Tuning a minibinder against a plant protein, side chain by side chain

The starting design is a 63-residue minibinder, two helices joined by an acidic loop. Both helices lie against the target, a reverse transcriptase zinc-binding domain-containing protein from Brassicaceae. Every structure and every effect on binding here is computed, not measured.

Target sequence: MWTANYDRLPTRARLAAWGMAISPLCPFCSNYEESRDHLFLGCEYSKEVWGGVFARCHPPSHTFTNWAELLSWIRGAPPKLILLRKLATQSTVYHLWKQRNNLIHNQTSVPAATVFHAIDKEIRNIISTRRHRKHFDKLMILWLR

Starting binder sequence: MTFDEAMKQYKELFKRFFEFYDEFDDDDDDGDDDDDEELLEEIFMRLVDRAFDAFLKAVEEYL

Predicted structure:
């Protein structure tokens, strides 16, 4: 039974008795194998989403190619930016994963700008309702520039 | 638990942290006389930070 065209693709082999290799090509670009570093950071689609996010979070001096560089960028923030970088990173990773699933399971392709707008809306919602709070009062200025 | 399930659980956890944070009394947002309020905010921020690090570790181990 062929299931590659439906939302029934099996999870990675480490998750169950499947034991099958589950490293297909990246669903965003089809040019490289899907991996953590490629899916979230290396793919041109993901880089486009991160481009908007980085512009809002005091961008890094160079683009990241691996997860360790992302973690270093987050941890290297001035104290007033650490929360914003963590929120933005969590939102970006979640929304990229959500779009990866939409493409695989529902064959729904959207522009990277659409994913960024969902992230932007989420971050603005989190900050705007809490602008009076000590840890959030300056984040909207930083996010909007 | 699958990676997809983990991602959804962490997203829900973050939502619950912020809902709890919102339940701090907003009526005293100009009242900074109480060291206990400041301590509670710092404890909350540490919990959020720990949840964030756990999320990133789960993604790091996804491969």
């Amino acid at each position: 039974m062929w299931t590659a065209n439906y939302d029934r693709l099996p999870t990675r082999a480490r998750l169950a008795a499947w034991g099958m290799a589950i490293s297909p090509l990246c669903p965003f670009c089809s040019n490289y194998e899907e991996s953590r570093d490629h899916l979230f950071l290396g793919c041109e689609y993901s880089k486009e989403v991160w481009g908007g996010v980085f512009a809002r979070c005091h961008p890094p001096s160079h683009t990241f190619t691996n997860w360790a560089e992302l973690l270093s960028w987050i941890r290297g923030a001035p104290p007033k930016l650490i929360l914003l970088r963590k929120l933005a990173t969590q939102s970006t990773v979640y929304h990229l994963w959500k779009q990866r699933n939409n493409l695989i399971h529902n064959q729904t392709s959207v522009p990277a700008a659409t994913v960024f707008h969902a992230i932007d809306k989420e971050i603005r919602n989190i900050i705007s309702t809490r602008r009076h709070r000590k840890h959030f009062d300056k984040l909207m200025i930083l996010w909007l520039r | 638990m699958t990676f997809d399930e983990a991602m959804k659980q962490y997203k829900e956890l973050f939502k619950r942290f912020f809902e709890f944070y919102d339940e701090f009394d907003d009526d005293d947002d100009d009242g900074d006389d109480d060291d206990d309020e400041e301590l509670l905010e710092e404890i909350f921020m540490r919990l959020v930070d720990r949840a964030f690090d756990a999320f990133l570790k789960a993604v790091e181990e996804y491969l």

Along the binder's first helix, Phe3 and Met7 meet the target's Trp97, while Phe18 and Tyr21 reach the target's Arg130 and Phe136. On the second helix, Phe52 sits among the target's Ile74, Lys86, Thr89 and Gln90, and Leu56 and Val59 rest on the target's Trp67. Each variant mutates the best binder so far, called the parent.

The first variant has histidine in place of Tyr10, arginine in place of Lys11 and serine in place of Gly31. Their predicted effect is to strengthen binding. Arg11 keeps lysine's packing against the target's Tyr94 and salt bridge to Glu122, and adds a hydrogen bond to Gln90. Position 10 and loop position 31 make no steady contact before or after. Arginine's broader bonding group may explain the gain, but it is not tested alone. All three mutations carry forward.

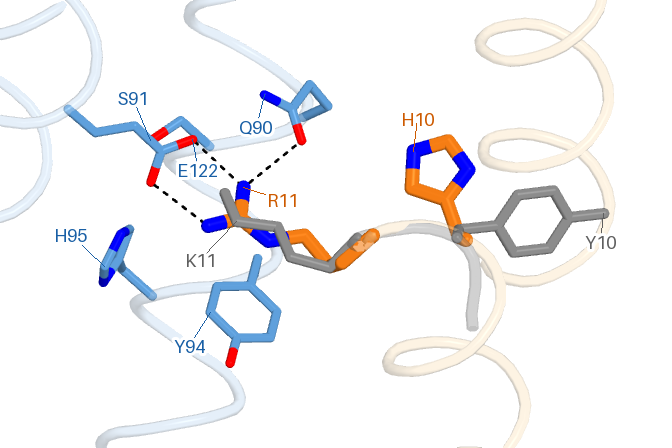
Arginine in place of Lys11 and histidine in place of Tyr10, old side chains gray and new orange, with the target's Gln90, Tyr94 and Glu122 in blue. Here and below, any dashes link polar atoms that lie close in one sampled model; the description keeps to bonds found in a majority of the models.

With histidine in place of Phe14, leucine in place of Phe52 and aspartate in place of Glu60, the binder's modelled hold is far weaker. No reliable pose emerges. In the parent, both phenylalanines touch the target's Gln90, and Glu60 meets the target's Arg36 and Trp67, so several supports may be disturbed together.

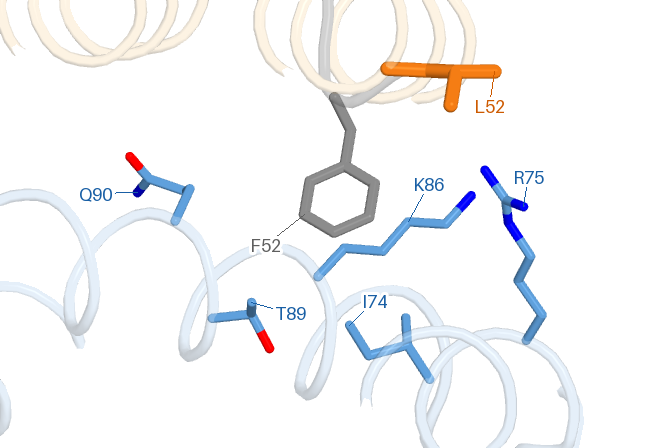
Leucine in place of Phe52, overlaid on the parent's pose by the target's Ile74, Lys86 and Gln90.

Computationally, the binder with arginine in place of Phe3 binds much less favorably than the parent. Phe3 lies against the target's Phe40 and Trp97. The variant cannot be placed with confidence, but a flexible, charged side chain is plausibly a poor substitute on this aromatic patch.

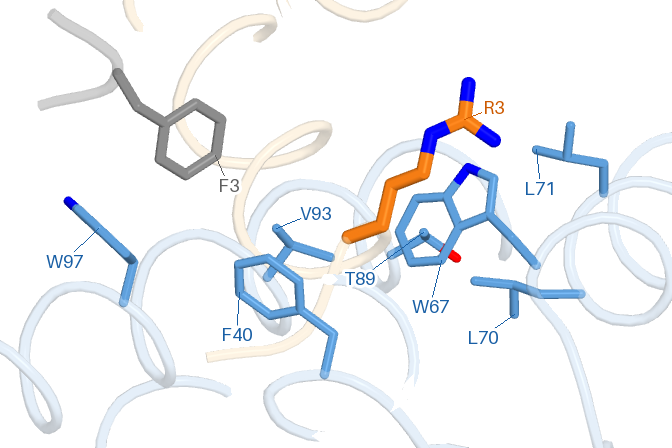
Arginine in place of Phe3, overlaid on the parent's pose near the target's Phe40 and Trp97.

Tyrosine in place of Phe55, on the second helix, is expected to leave the binder attached less tightly. The ring still touches the target's Gln90 and Val93, and its new hydroxyl bonds to the Gln90 backbone. That bond may not repay the cost of taking the hydroxyl out of water.

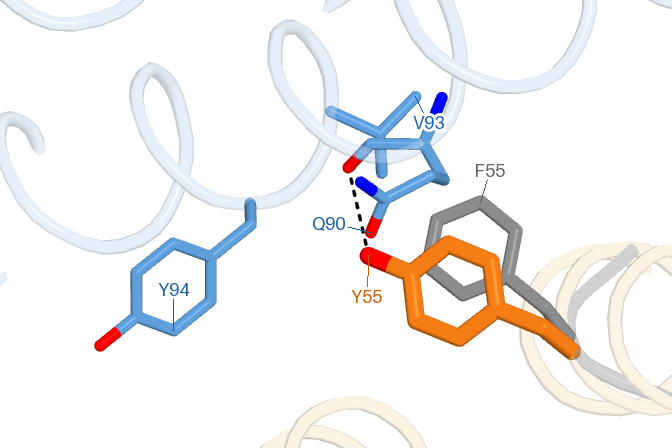
Tyrosine in place of Phe55, with the target's Gln90, Val93 and Tyr94.

What phenylalanine in place of Leu63 does to predicted binding is strengthen it. At the binder's C-terminus, leucine touches only the target's Arg36, whereas the ring also reaches Glu34, Ser35, Leu39 and Trp97. The wider coverage seems to outweigh losses elsewhere: Met7 leaves the target's Val93, and Val59 the target's Phe40. This variant becomes the parent.

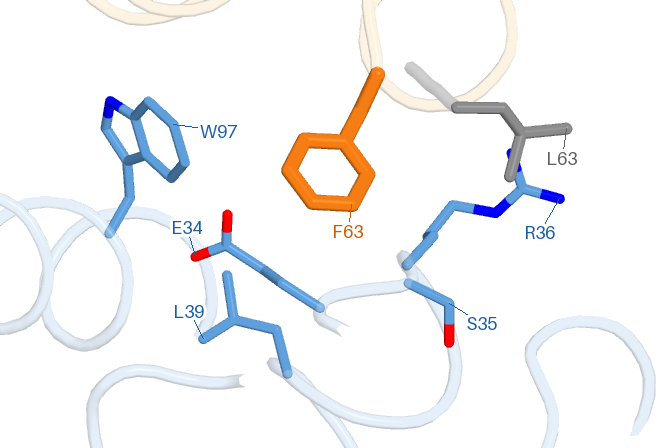
Phenylalanine in place of Leu63 near the target's Arg36, Leu39 and Trp97, with the old binder overlaid on the new pose.

In the variant with tyrosine in place of Phe3, methionine in place of Phe18 and tyrosine in place of Phe44, the computed hold is far weaker, and the pose is uncertain. In the parent, Phe3 meets the target's Phe40 and Trp97, while the other two rings share the target's Phe136. Adding hydroxyls and removing a ring may upset both nonpolar patches.

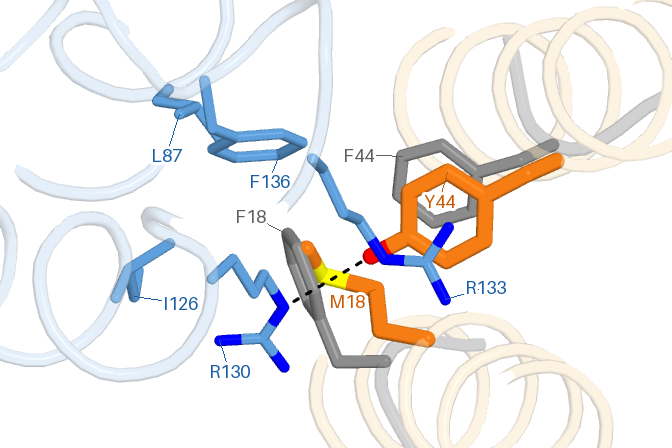
Methionine in place of Phe18 and tyrosine in place of Phe44, with the target's Leu87, Ile126 and Phe136.

In the calculations, leucine in place of Phe52, on its own, compares very unfavorably with the parent. Leucine keeps the target's Lys86 and Gln90 and picks up Leu87, but loses Ile74 and Thr89. Elsewhere, Asp53 gains a salt bridge to the target's Lys86, while Phe44 leaves the target's Phe136. Being hydrophobic is apparently not enough here without the ring's size and shape.

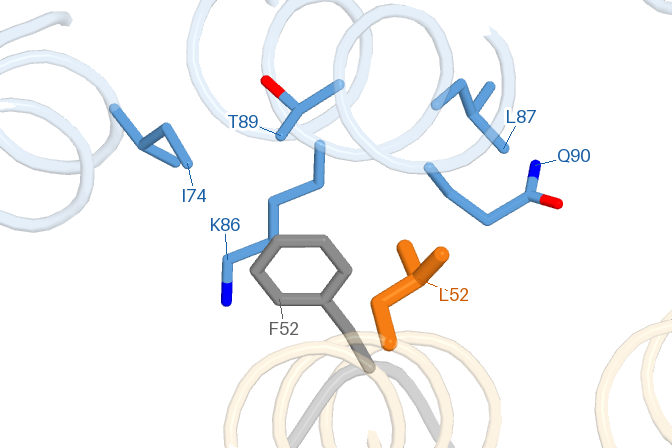
Leucine in place of Phe52, among the target's Ile74, Lys86, Leu87, Thr89 and Gln90.

Glutamine in place of His10 is predicted to leave binding about as tight as before. Neither side chain steadily touches the target in this pose, which probably explains the indifference. The parent keeps histidine.

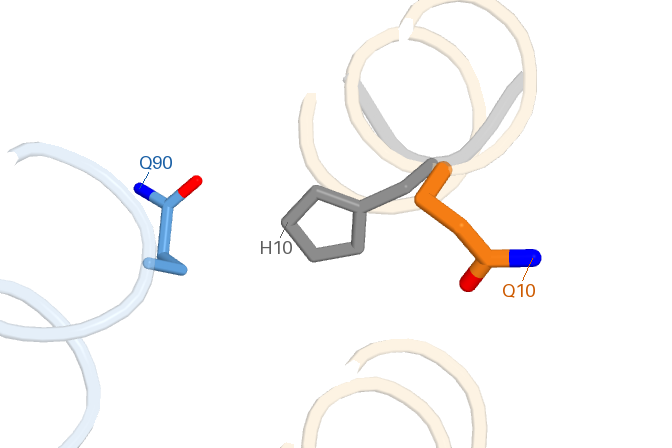
Glutamine in place of His10, near the target's Gln90.

The modelled effect of glutamine in place of Phe18 is to strengthen binding. The ring's contacts with the target's Leu87, Ile126, Arg130 and Phe136 give way to packing against Asn125 and a backbone hydrogen bond with Thr129. The binder also shifts: His10 now meets the target's Tyr94 and hydrogen-bonds to its Glu122, while Phe3 leaves the target's Phe40 and Asp4 loses its bonds to the target's Trp97 and Asn101. The gain may owe as much to this reseating as to glutamine's polar partners. Gln18 carries forward.

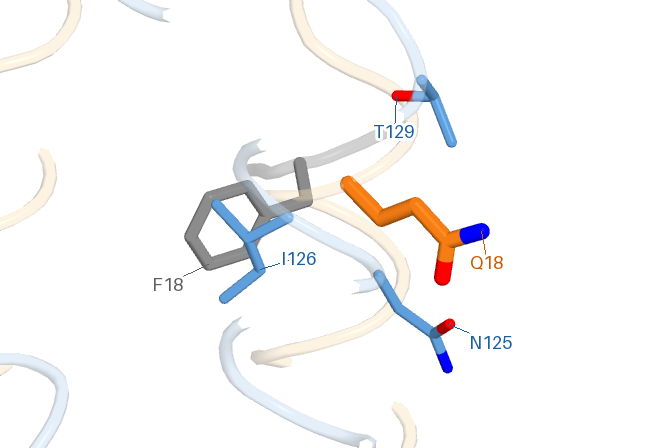
Glutamine in place of Phe18 by the target's Asn125, Ile126 and Thr129, with the old binder overlaid on the new pose.

With isoleucine in place of Phe3, asparagine in place of Gln18 and isoleucine in place of Phe63, the predicted hold is much weaker. Ile3 still touches the target's Trp97, but Ile63 keeps only the target's Arg36, losing Phe40 and Trp97. Asn18 bonds to the target's Arg133 instead of Thr129, and the pose moves, breaking His10's bond to the target's Glu122. The smaller side chains may together fail to support the parent's seating.

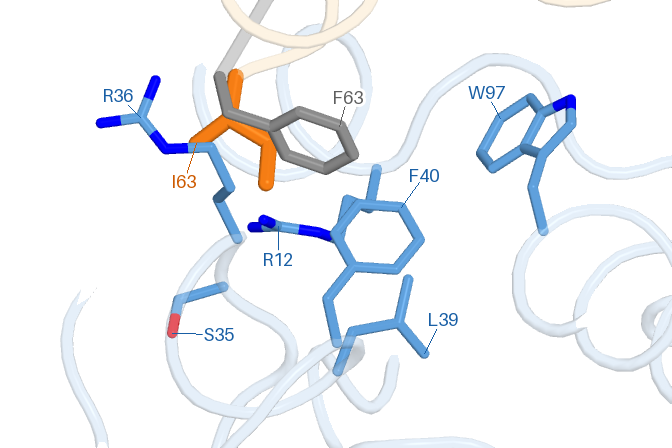
Isoleucine in place of Phe63, with the target's Arg36, Phe40 and Trp97.

Computationally, arginine in place of Phe3 binds far less favorably than the current parent, and has no dependable pose. Phe3 now touches only the target's Trp97, so even this reduced contact, or the ring's role within the binder, seems to matter.

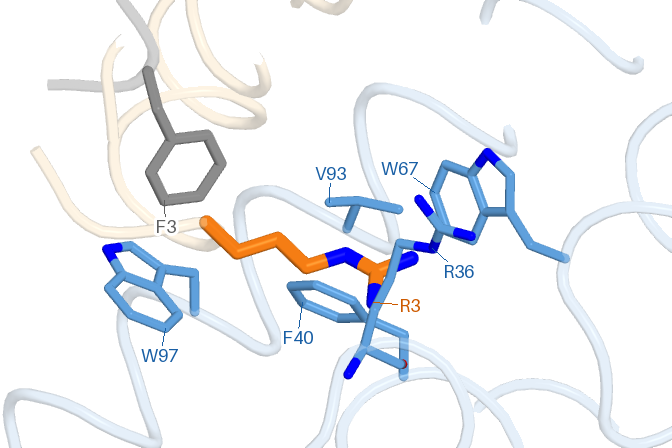
Arginine in place of Phe3, overlaid on the parent's pose near the target's Arg36, Phe40 and Trp97.

Tyrosine in place of the binder's Leu39 is expected to loosen binding greatly. Neither residue makes steady contact with the target from this spot on the second helix, so direct contacts do not explain the result. The effect may be indirect, since the binder's Phe14, Phe17 and Gln18 lose the target's Gln90, Leu87 and Asn125, respectively.

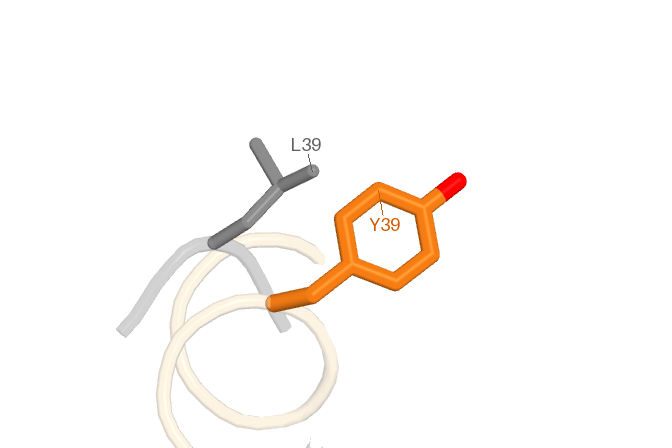
Tyrosine in place of the binder's Leu39, with no target residue close enough to draw.

What valine in place of Met7, leucine in place of Phe52 and alanine in place of Phe55 do to computed binding is weaken it sharply. No trustworthy pose results. In the parent, Met7 covers the target's Tyr94 and Trp97, and both rings meet the target's Gln90. Shrinking all three probably strips packing from the middle of the interface.

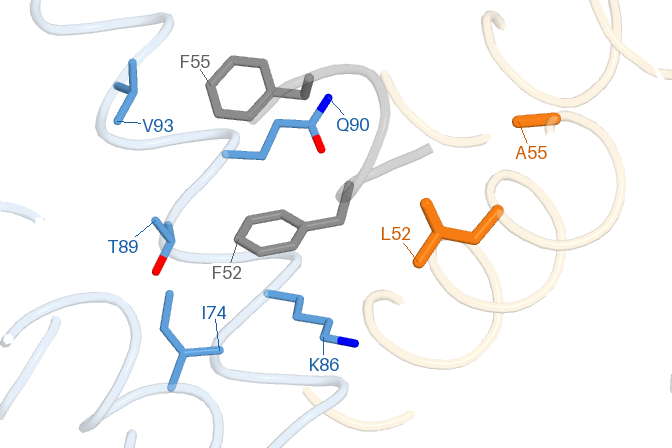
Leucine in place of Phe52 and alanine in place of Phe55, overlaid on the parent's pose by the target's Ile74, Gln90 and Val93.

In the variant with glutamine in place of His10, methionine in place of Gln18 and alanine in place of Phe55, the modelled hold is far weaker. The pose shifts, and Gln10 only grazes the target's Gln90, without histidine's bond to Glu122. Met18 trades the target's Asn125 and Thr129 for Arg130, and Ala55 falls short of the target's Gln90 and Val93. Position 10 now has contacts to lose, though its share of the drop is unknown.

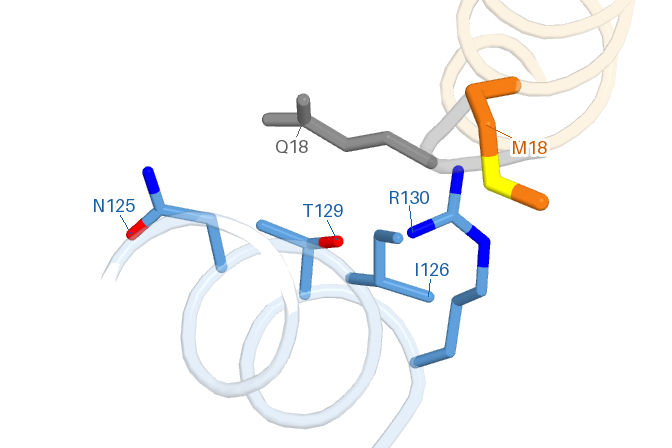
Methionine in place of Gln18, with the target's Asn125, Thr129 and Arg130.

Tried alone on this parent, leucine in place of Phe52 is computed to bind much less favorably. This time the binder finds no convincing placement. The parent's ring still sits among the target's Ile74, Lys86, Thr89 and Gln90, and appears necessary in either seating.

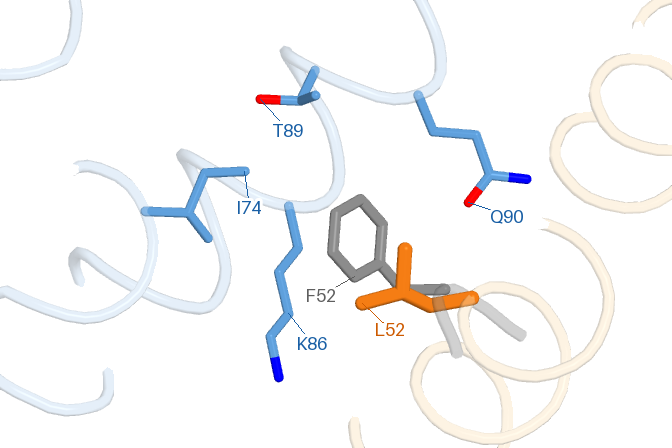
Leucine in place of Phe52, overlaid on the parent's pose among the target's Ile74, Lys86, Thr89 and Gln90.

Aspartate in place of Met45, leucine in place of Phe52 and aspartate in place of Glu60 are predicted to leave binding far looser, with no clear pose. In the parent, Met45 touches the target's Pro79 and Leu83, unlikely company for a charge, and Glu60 hydrogen-bonds to the target's Trp67. The leucine alone could account for the loss, however.

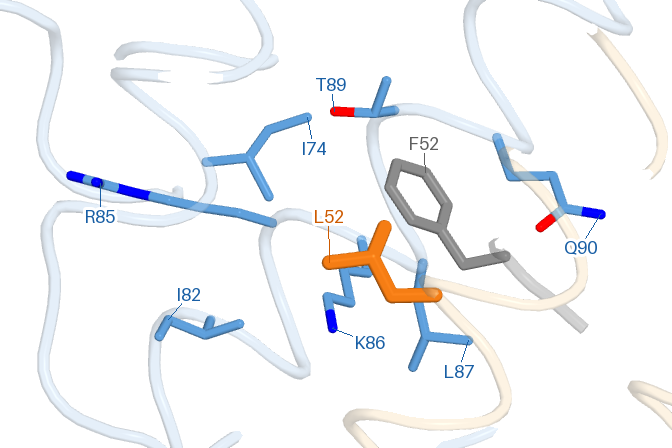
Leucine in place of Phe52, overlaid on the parent's pose near the target's Ile74, Lys86 and Thr89.

The computed effect of tyrosine in place of Asp22, glutamine in place of Asp25 and glutamate in place of Phe52 is to weaken binding severely. The pose is unresolved. Asp22 has no steady contact to lose, but Asp25, in the loop, forms a salt bridge with the target's Arg133 that glutamine cannot. Glutamate would also bring charge beside the target's nonpolar Ile74, perhaps at a cost that nearby Lys86 cannot offset.

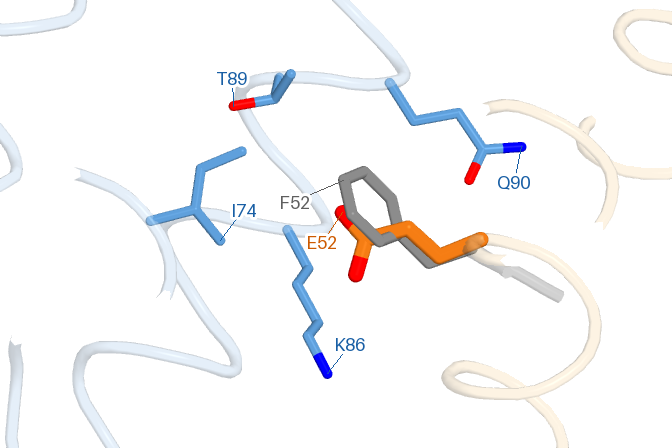
Glutamate in place of Phe52, overlaid on the parent's pose by the target's Ile74 and Lys86.

With tyrosine in place of His10, glutamate in place of Asp49 and aspartate in place of Glu60, the predicted hold is far weaker, and no pose is reliable. In the parent, these positions make polar links to the target's Glu122, Lys86 and Trp67, respectively. Both acids keep their charge, so altered reach, or the larger ring at position 10, may be responsible.

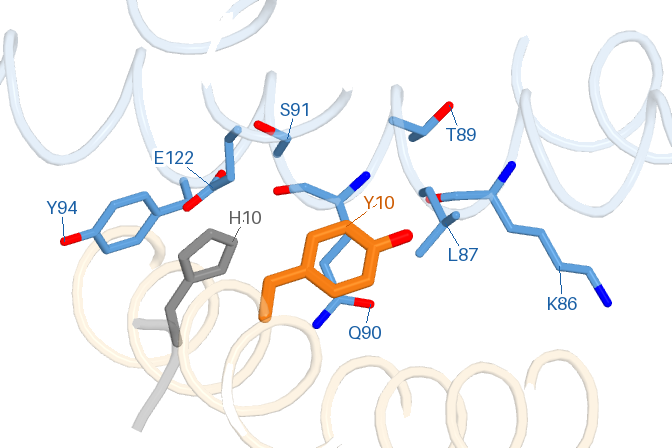
Tyrosine in place of His10, overlaid on the parent's pose near the target's Gln90, Tyr94 and Glu122.

Computationally, the binder with phenylalanine in place of His10, leucine in place of Phe52 and alanine in place of Phe55 binds far less favorably than the parent. Its placement is uncertain. Phenylalanine cannot supply histidine's hydrogen bond to the target's Glu122, and two rings vanish from around the target's Gln90, though the leucine could again be enough.

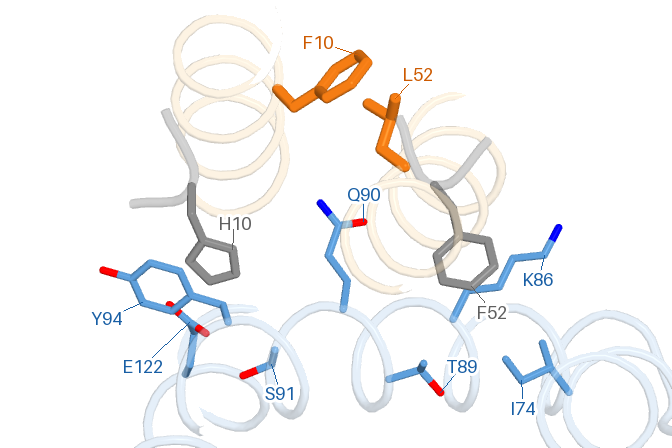
Phenylalanine in place of His10 and leucine in place of Phe52, overlaid on the parent's pose by the target's Ile74, Gln90 and Glu122.

The best design overall carries His10, Arg11, Gln18, Ser31 and Phe63. It is predicted to bind far better than the start, with a confidently modelled interface.

Final binder sequence: MTFDEAMKQHRELFKRFQEFYDEFDDDDDDSDDDDDEELLEEIFMRLVDRAFDAFLKAVEEYF

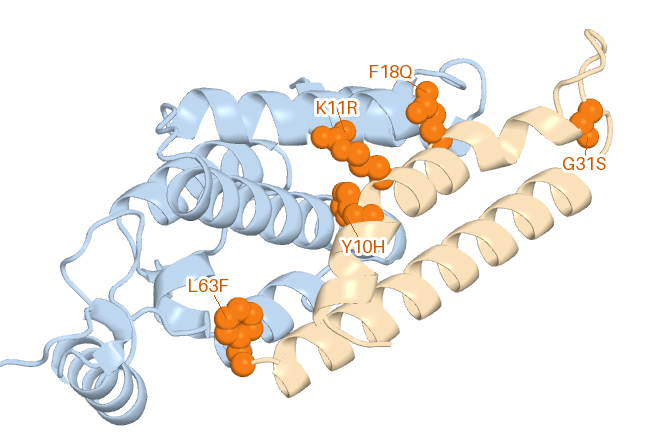
The whole final complex, target pale blue and binder pale orange, with side chains that differ from the start as orange spheres.

Against this target, the predictions favor phenylalanine at four binder positions: 52 by the target's Ile74 and Thr89, 55 against its Gln90 and Val93, and 3 and 63 around its Trp97. Single mutations support each choice. Further packing comes from the binder's Met7, Phe14, Phe17, Tyr21, Phe44, Met45 and Leu56, none tested alone.

They also favor selected polar residues, most clearly glutamine at 18, beside the target's Asn125 and Thr129. In that pose, His10 bonds to the target's Glu122, and binder acids pair with the target's Lys86 and Arg133, though their separate value is unknown. So is that of Arg11, which ends up near a like charge, the target's Lys98.

The predictions disfavor leucine at 52, arginine at 3 and tyrosine at 55, even with its extra hydrogen bond. They also warn against tyrosine at the binder's position 39, where added bulk seems to disturb the interface from a distance.